# Substitutions in a minibinder against nucleoside 2-deoxyribosyltransferase

The target is a nucleoside 2-deoxyribosyltransferase from Chloroflexota. The site is a largely hydrophobic surface formed by several helices and bordered by loops and charged residues.

Target sequence: MKIFIAGIMQGSKKGKGIQEQDYRQIIRDAIKINHPDAEIVDPFSLFPNSVEYDDQRAKEVLFAMGAEAGSADVVIAYLPEASMGTALEIIRAYDNGKTIISISPMEENWVIRAVSAKIFPTLDEFCNWIQQAQLQEL

The starting design is a helical minibinder of 77 residues: SREELRERIIKLSKLAIKIVEENGAKTDYQKEMLHVLKDILELAQNGIPSEPMELLVLQFASEEYGVTDDEMFEMIN

Here is the predicted structure of the unmutated complex.
């Protein structure tokens, strides 16, 4: 089973408390407890964001990410706050028939509600659920 | 149909981009909006359109610029 972890890096290092840049590791570790053979991929590491892309580079990345999304079975989306870019990413995965599981306090956000098979308001709730869940049954 | 959806998203995305550009994309959020709108337009033209993409365009126009869904649809007719 191939699982993509979608979400933003903290663009600026705020330095206030623990940055959620480690959410990918927390999610990976929680998945591995009950799904030790899952291949976990972080699409962000494949296409590191420069602060700004020119139009040609943006088109190349846009369609390359579509090809990478086509290989995953499940997308875990981390959305602690609104992001237009992340919203489009989960829409594209949804359009490719992928199961979207979202971790976001924005439970009333219509994009998240429209595309997600499951929504967890906190990372802890996701981690508790995933350790006993059978992702293949979604 | 898929082709009717594609045509609507193309028209809505172009209109939304025009609205952002006429107002000036000055904040980081408005610059991100413009970038994402251009991505949606590209996906509608050369990829696979979807109803959530249409809804995302309409949401941005409404929340950021106060343009209702009905006004957006009227302006692309």
């Amino acid at each position: 089973m191939k699982i993509f972890i979608a979400g933003i890096m903290q663009g600026s290092k705020k330095g206030k408390g623990i940055q959620e840049q480690d959410y990918r590791q927390i999610i990976r570790d929680a998945i591995k407890i009950n799904h030790p053979d899952a291949e976990i991929v972080d699409p962000f590491s494949l296409f590191p964001n420069s602060v700004e892309y020119d139009d040609q580079r943006a088109k190349e990345v846009l369609f390359a990410m579509g090809a990478e999304a086509g290989s995953a079975d499940v997308v875990i989306a981390y959305l602690p706050e609104a992001s237009m870019g992340t919203a489009l990413e989960i829409i594209r995965a949804y359009d490719n028939g992928k199961t979207i599981i979202s971790i976001s306090p924005m439970e009333e956000n219509w994009v998240i509600r429209a595309v997600s098979a499951k929504i967890f308001p906190t990372l802890d709730e996701f981690c508790n659920w995933i350790q006993q869940a059978q992702l293949q049954e979604l | 149909s898929r082709e009717e959806l594609r045509e609507r998203i193309i028209k809505l995305s172009k209109l939304a981009i025009k609205i952002v550009e006429e107002n000036g994309a000055k904040t980081d959020y408005q610059k991100e909006m413009l970038h994402v709108l251009k991505d949606i337009l590209e996906l509608a033209q050369n990829g696979i359109p979807s109803e959530p993409m249409e809804l995302l365009v309409l949401q941005f126009a409404s929340e950021e610029y106060g343009v209702t869904d009905d006004e957006m649809f009227e302006m692309i007719n």

In this design, helix 2 lies across target Leu62, Phe63, Met84 and Leu88, while helix 3 covers target Ile91, Tyr94, Trp110 and Val115. All structures and binding effects described here, however reasonable they look, are computed rather than measured. Each step makes one substitution in the baseline, the best binder design up to that point.

## Step 1: valine 36 to phenylalanine

Phenylalanine at position 36 makes the modelled interaction much weaker. In the baseline, Val36 on helix 2 rests against target Met84 and Leu88, whereas the variant cannot be placed reliably on the target. The aromatic ring is probably too large for the space that valine fills. Val36 stays.

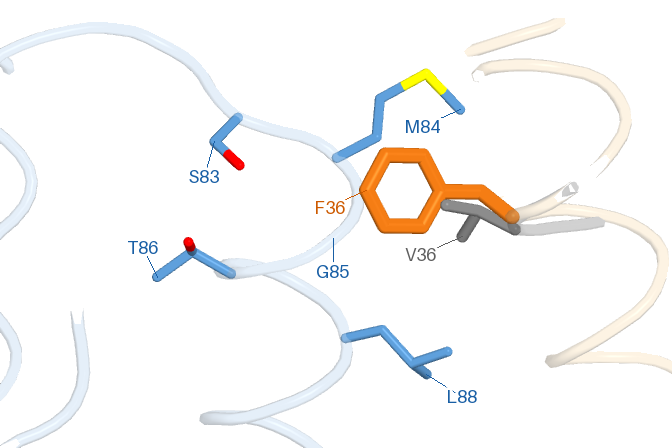
Valine 36 (gray) to phenylalanine (orange), overlaid on the baseline pose, with target Met84, Gly85 and Leu88 in blue. Throughout, dashed lines are the polar contacts of just the one model drawn; a bond that most other predictions lack is treated as absent in the text.

## Step 2: leucine 43 to glutamate

The modelled interaction weakens when glutamate replaces Leu43. This helix 2 leucine touches target Leu62, Phe63, Leu88 and Arg92, and the variant has no dependable bound arrangement. Despite the nearby arginine, a carboxylate likely pays too much for shedding water among hydrophobic neighbours. Leucine is retained.

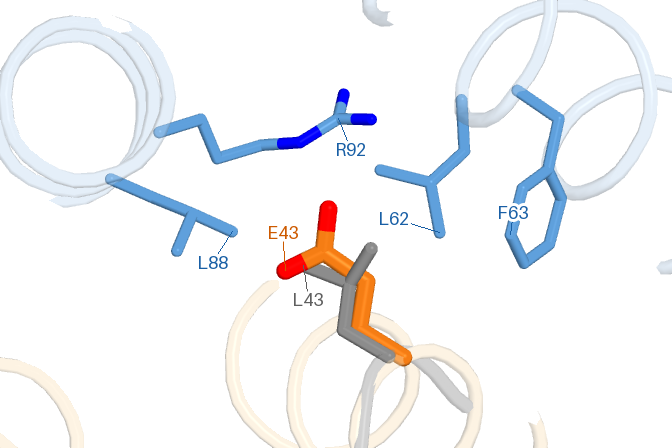
Leucine 43 to glutamate, overlaid on the baseline pose, with target Leu62, Phe63, Leu88 and Arg92.

## Step 3: valine 36 to methionine

With methionine in place of Val36, the modelled interaction is far weaker. The valine's fit against target Met84 and Leu88 gives way to an uncertain binding mode. Methionine is hydrophobic and flexible, so its extra length is the likely difficulty. The baseline stands.

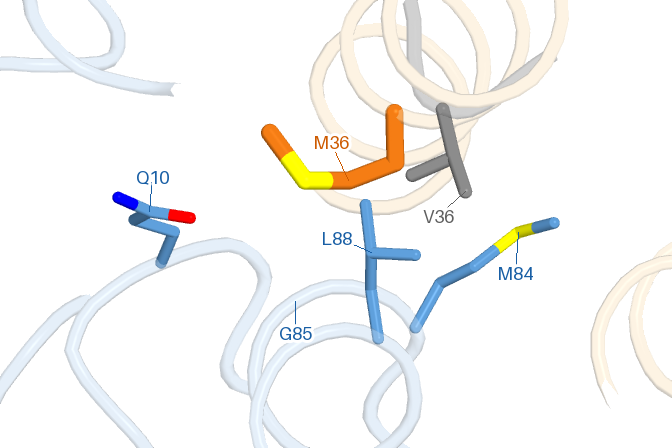
Valine 36 to methionine, with target Gln10, Met84, Gly85 and Leu88.

## Step 4: aspartate 69 to proline

Proline at position 69 strengthens the modelled interaction. Asp69, in helix 4, has no persistent partner on the target, but Pro69 lies against target Trp110. Proline rings pair well with aromatic faces, which may explain the gain. Elsewhere, binder Leu56 reaches target Val111, and binder Gln59 gains hydrogen bonds to target Asn109 and the Trp110 backbone, although helix 2 loses some contact with target Leu62 and Phe63. Pro69 enters the baseline.

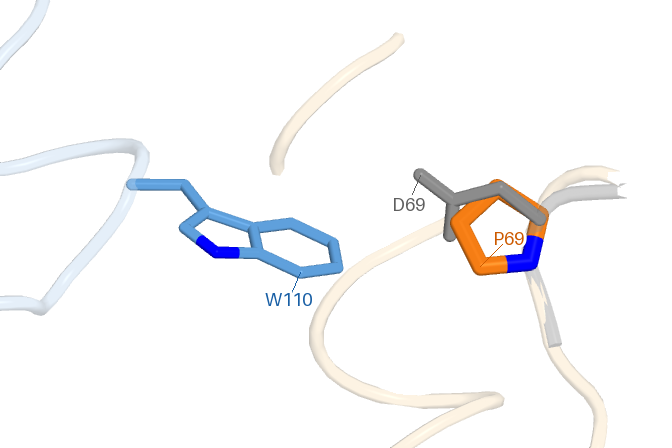
Aspartate 69 to proline beside target Trp110, with the previous binder overlaid on the new pose.

## Step 5: leucine 43 to tryptophan

Exchanging Leu43 for tryptophan gives a weaker modelled interaction. The leucine now only grazes target Leu88 and Arg92. Tryptophan leans on that arginine and binder Glu32 gains contact with target Met84, but binder Leu37 loses this methionine, and binder Ile40 and Leu56 lose target Leu88. The bulky ring may lift its neighbours off the surface, and it is not kept.

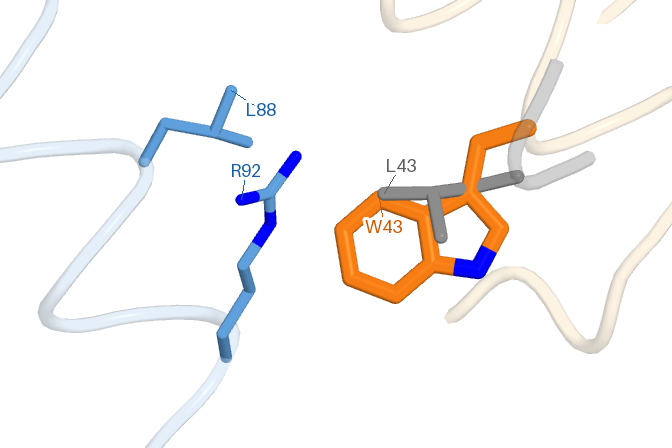
Leucine 43 to tryptophan, with target Leu88 and Arg92.

## Step 6: glutamate 32 to asparagine

Asparagine at position 32 leaves the modelled interaction about the same. Glu32, on helix 2, forms a hydrogen bond with the backbone of target Gly85, which the shorter asparagine only brushes. That bond appears to contribute little, perhaps because water can replace it. Glu32 remains.

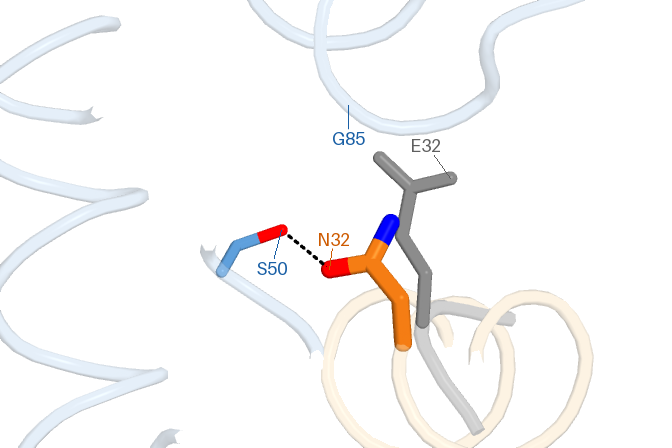
Glutamate 32 to asparagine near target Ser50 and Gly85, with the previous binder overlaid on the new pose.

## Step 7: proline 52 to alanine

The modelled interaction gets weaker with alanine in place of Pro52. This helix 3 proline sits against target Ile91, Tyr94 and Val115, of which alanine keeps only Ile91. Other contacts are both gained and lost across the interface, but reduced coverage of this hydrophobic patch is a plausible cause. Proline stays.

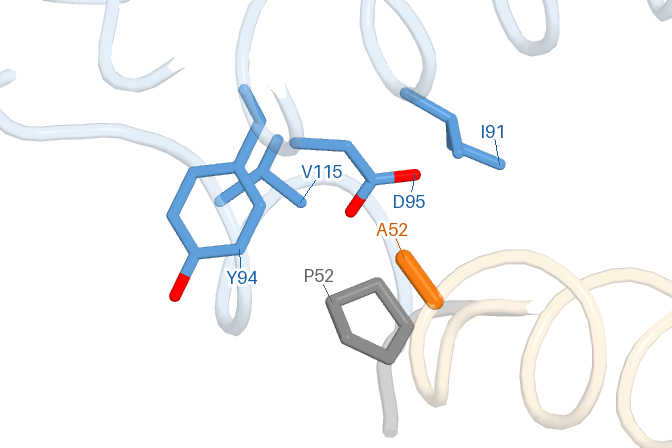
Proline 52 to alanine, with target Ile91, Tyr94, Asp95 and Val115.

## Step 8: proline 52 to isoleucine

Isoleucine at the same position weakens the modelled interaction sharply. No trustworthy complex emerges to show what becomes of the proline's contacts with target Ile91, Tyr94 and Val115. Hydrophobicity alone seems insufficient, and branching close to the backbone may fit poorly here. The substitution is dropped.

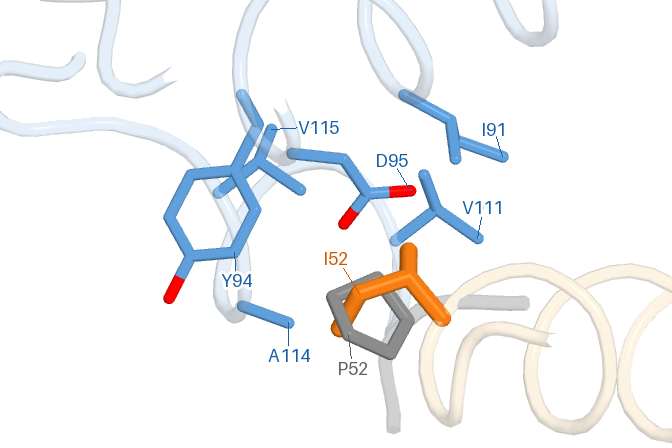
Proline 52 to isoleucine, with target Ile91, Tyr94, Ala114 and Val115.

## Step 9: glutamine 59 to phenylalanine

A much weaker modelled interaction follows when Gln59 becomes phenylalanine. From helix 3, the glutamine nestles against target Asn109 and Trp110, hydrogen bonding to the former and to the backbone of the latter. The variant's placement is uncertain, but a phenyl ring cannot supply these bonds, which probably contributes to the loss. Gln59 is retained.

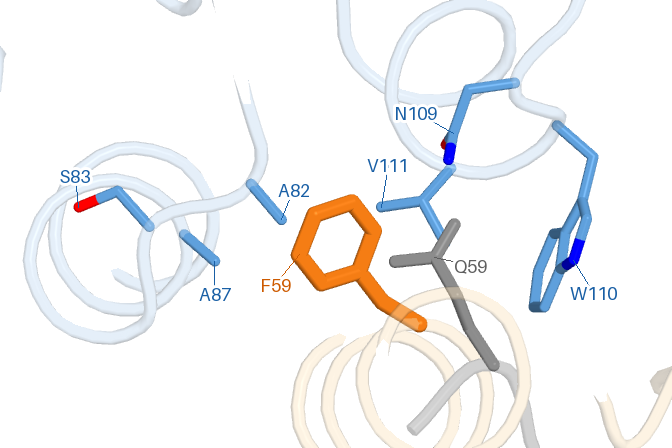
Glutamine 59 to phenylalanine, with target Asn109, Trp110 and Val111.

## Step 10: aspartate 39 to alanine

The modelled interaction gets stronger when alanine replaces Asp39 on helix 2. Aspartate makes only glancing contact with target Leu88, whereas alanine settles against target Leu62 and Phe63. Removing a charge from this hydrophobic surface plausibly lets the helix seat better. Binder His35 and Val36 now reach target Ala58 and Leu62, respectively, and binder Glu42 forms a salt bridge with target Lys59, although binder Ile40 and Leu56 lose target Leu88. Ala39 is carried forward alongside Pro69.

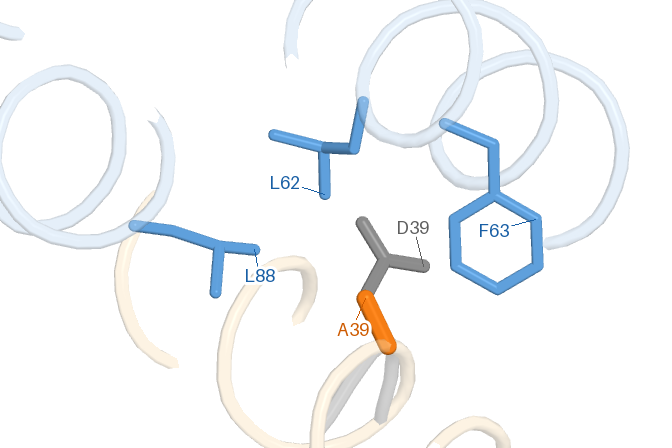
Aspartate 39 to alanine near target Leu62, Phe63 and Leu88, with the previous binder overlaid on the new pose.

## Step 11: valine 36 to leucine

Leucine at position 36 weakens the modelled interaction. It keeps the valine's contacts with target Met84 and Leu88 but loses target Leu62, while binder Leu37, Leu56 and Phe60 all part from that methionine. As with the earlier substitutions here, a larger side chain seems to disturb a close fit. Val36 stays.

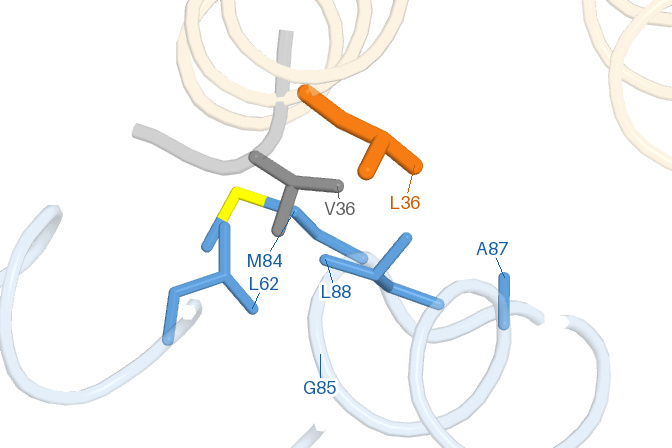
Valine 36 to leucine, with target Leu62, Met84 and Leu88.

## Step 12: glutamine 59 to arginine

With arginine replacing Gln59, the modelled interaction becomes far weaker. Arginine still touches target Asn109 and Trp110, but the glutamine's hydrogen bonds are gone. Together with the phenylalanine result, this suggests that the site depends on the reach and bonding pattern of the neutral amide. The baseline is unchanged.

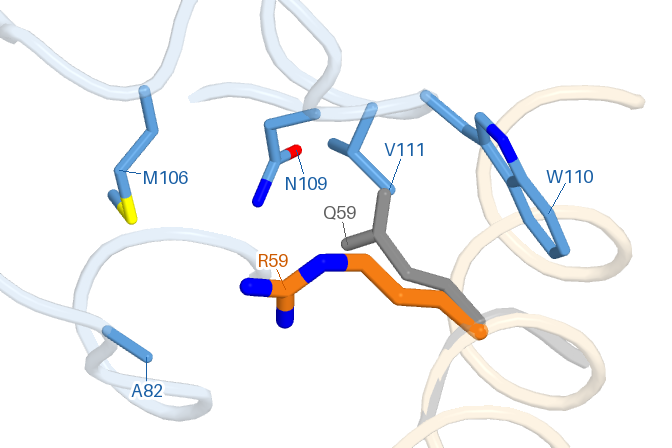
Glutamine 59 to arginine, with target Asn109, Trp110 and Val111.

## Step 13: glutamate 32 to glycine

Changing Glu32 to glycine has no appreciable effect on the modelled interaction. In this baseline, glutamate merely skims target Gly11, Ser83, Met84 and Gly85, and glycine retains a faint contact with the methionine. As in the asparagine variant, the acidic side chain appears dispensable. Glycine is not adopted.

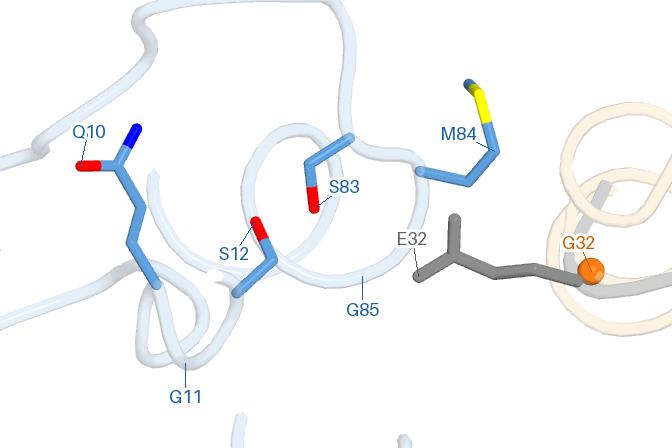
Glutamate 32 to glycine, with target Gly11, Ser83, Met84 and Gly85.

## Step 14: leucine 43 to alanine

Shortening Leu43 to alanine makes the modelled interaction weaker. Leucine now lies against target Phe63 and Arg92, while alanine holds no lasting contact. Since glutamate and tryptophan also fall short, a medium-sized hydrophobic side chain seems to suit this gap. Leu43 remains.

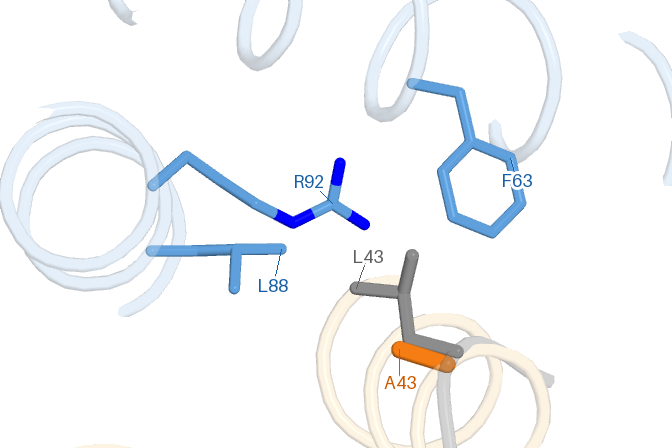
Leucine 43 to alanine, with target Phe63, Leu88 and Arg92.

## Step 15: leucine 58 to tyrosine

The modelled interaction holds steady when tyrosine replaces Leu58 on helix 3. Both residues make only marginal contact with target Trp110, suggesting a peripheral position where an aromatic ring adds little. The baseline keeps leucine.

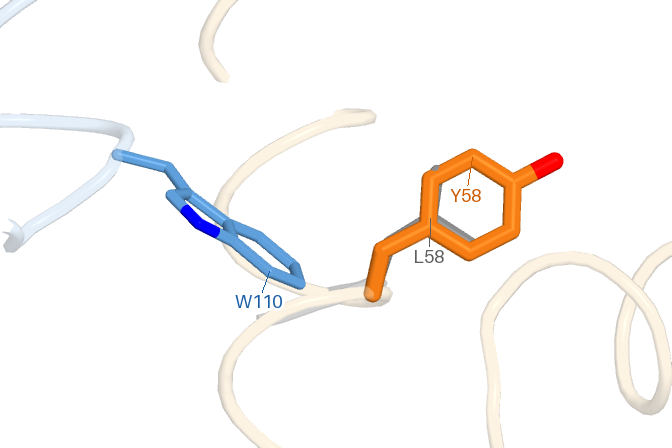
Leucine 58 to tyrosine, with target Trp110.

## Step 16: proline 52 to tyrosine

Tyrosine at position 52 leaves the modelled interaction essentially unchanged. It preserves the proline's contacts with target Ile91, Tyr94 and Val115 and adds target Ala114, with mixed changes elsewhere. Size alone therefore cannot explain the isoleucine result, and a ring may simply cover this patch better. Pro52 is retained.

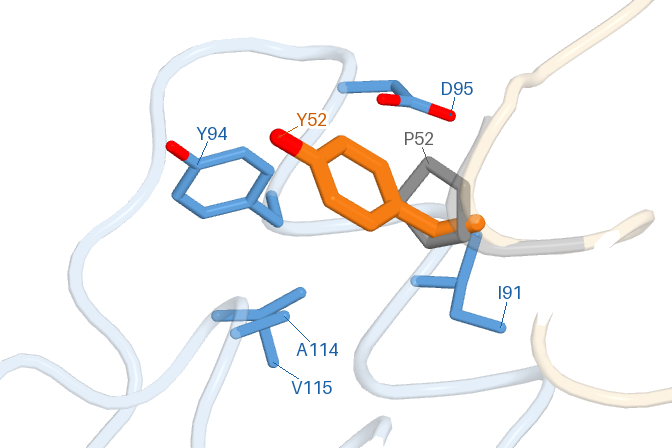
Proline 52 to tyrosine, with target Ile91, Tyr94, Ala114 and Val115.

## Step 17: methionine 53 to asparagine

Replacing Met53 with asparagine yields a modelled interaction of similar strength. Either side chain reaches from helix 3 to target Ile91, so this contact apparently does not require a long hydrophobic residue. Met53 stays.

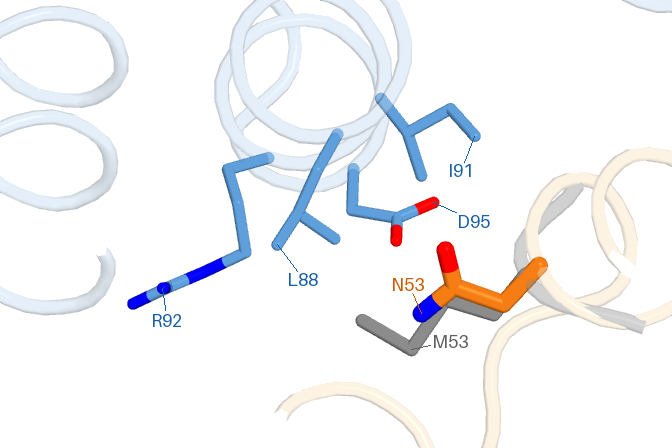
Methionine 53 to asparagine, with target Leu88, Ile91, Arg92 and Asp95.

## Step 18: leucine 56 to proline

Proline at position 56 greatly weakens the modelled interaction. Leu56 fits among target Met84, Ala87, Ile91 and Val111, and proline loses the alanine and valine contacts. Lacking a backbone amide hydrogen, it probably also distorts helix 3, a cost largely avoided by binder Pro52 near the start of that helix. The substitution is discarded.

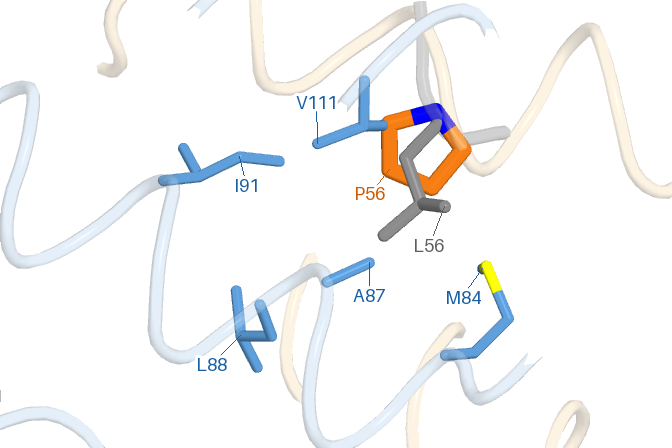
Leucine 56 to proline, with target Met84, Ala87, Ile91 and Val111.

## Step 19: phenylalanine 60 to histidine

With histidine in place of Phe60, the modelled interaction is stronger. Both rings extend from helix 3 onto target Met84, so the local contacts do not explain the difference. The gain may be indirect, since binder Tyr29 now touches target Ser12 and forms a backbone-to-backbone hydrogen bond with target Gly11. His60 is kept.

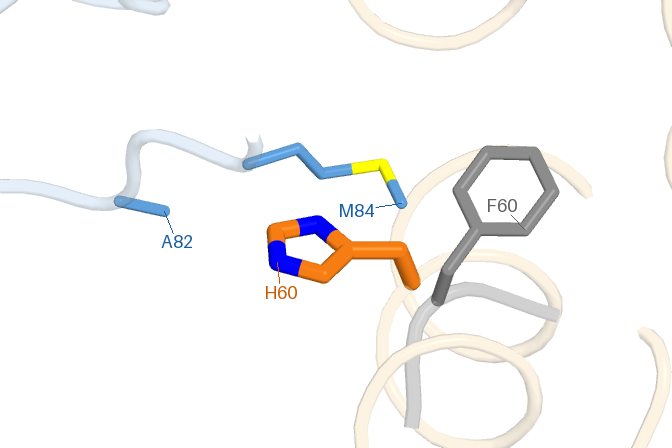
Phenylalanine 60 to histidine, with target Ala82 and Met84.

## The resulting design and the target's preferences

The best design overall combines aspartate 39 to alanine, phenylalanine 60 to histidine and aspartate 69 to proline. Its modelled interaction is much stronger than that of the starting design, and its interface is predicted with confidence.

Final sequence: SREELRERIIKLSKLAIKIVEENGAKTDYQKEMLHVLKAILELAQNGIPSEPMELLVLQHASEEYGVTPDEMFEMIN

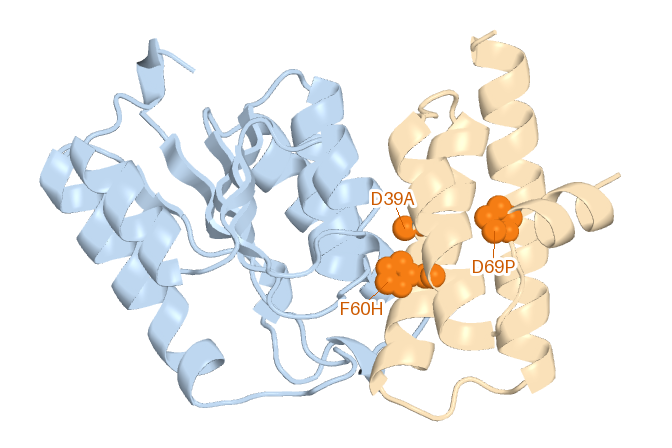
The final complex, with the target in pale blue, the binder in pale orange and side chains that differ from the start as orange spheres.

The predictions favor a closely fitted hydrophobic face. On binder helix 2, this means compact Val36 against target Leu62, Met84 and Leu88, small and uncharged Ala39 against target Leu62 and Phe63, and medium-sized Leu43 against target Phe63 and Arg92. On helix 3, it means Leu56 at the centre and a ring, proline or tyrosine, at position 52.

Around this core, the models prefer binder Gln59 for hydrogen bonding at target Asn109 and Trp110, binder Pro69 against that tryptophan, and histidine over phenylalanine at binder position 60. Salt bridges from binder Lys38 and Glu42 to target Asp55 and Lys59 line the edge, although no step tests them directly. Binder positions 32, 53 and 58 tolerate the substitutions tried.

The predictions argue against enlarging binder residue 36, placing an acid at 39 or 43, making 43 much larger or smaller, putting alanine or isoleucine at 52, introducing proline at 56, or trading the amide at 59 for an aromatic or positively charged group.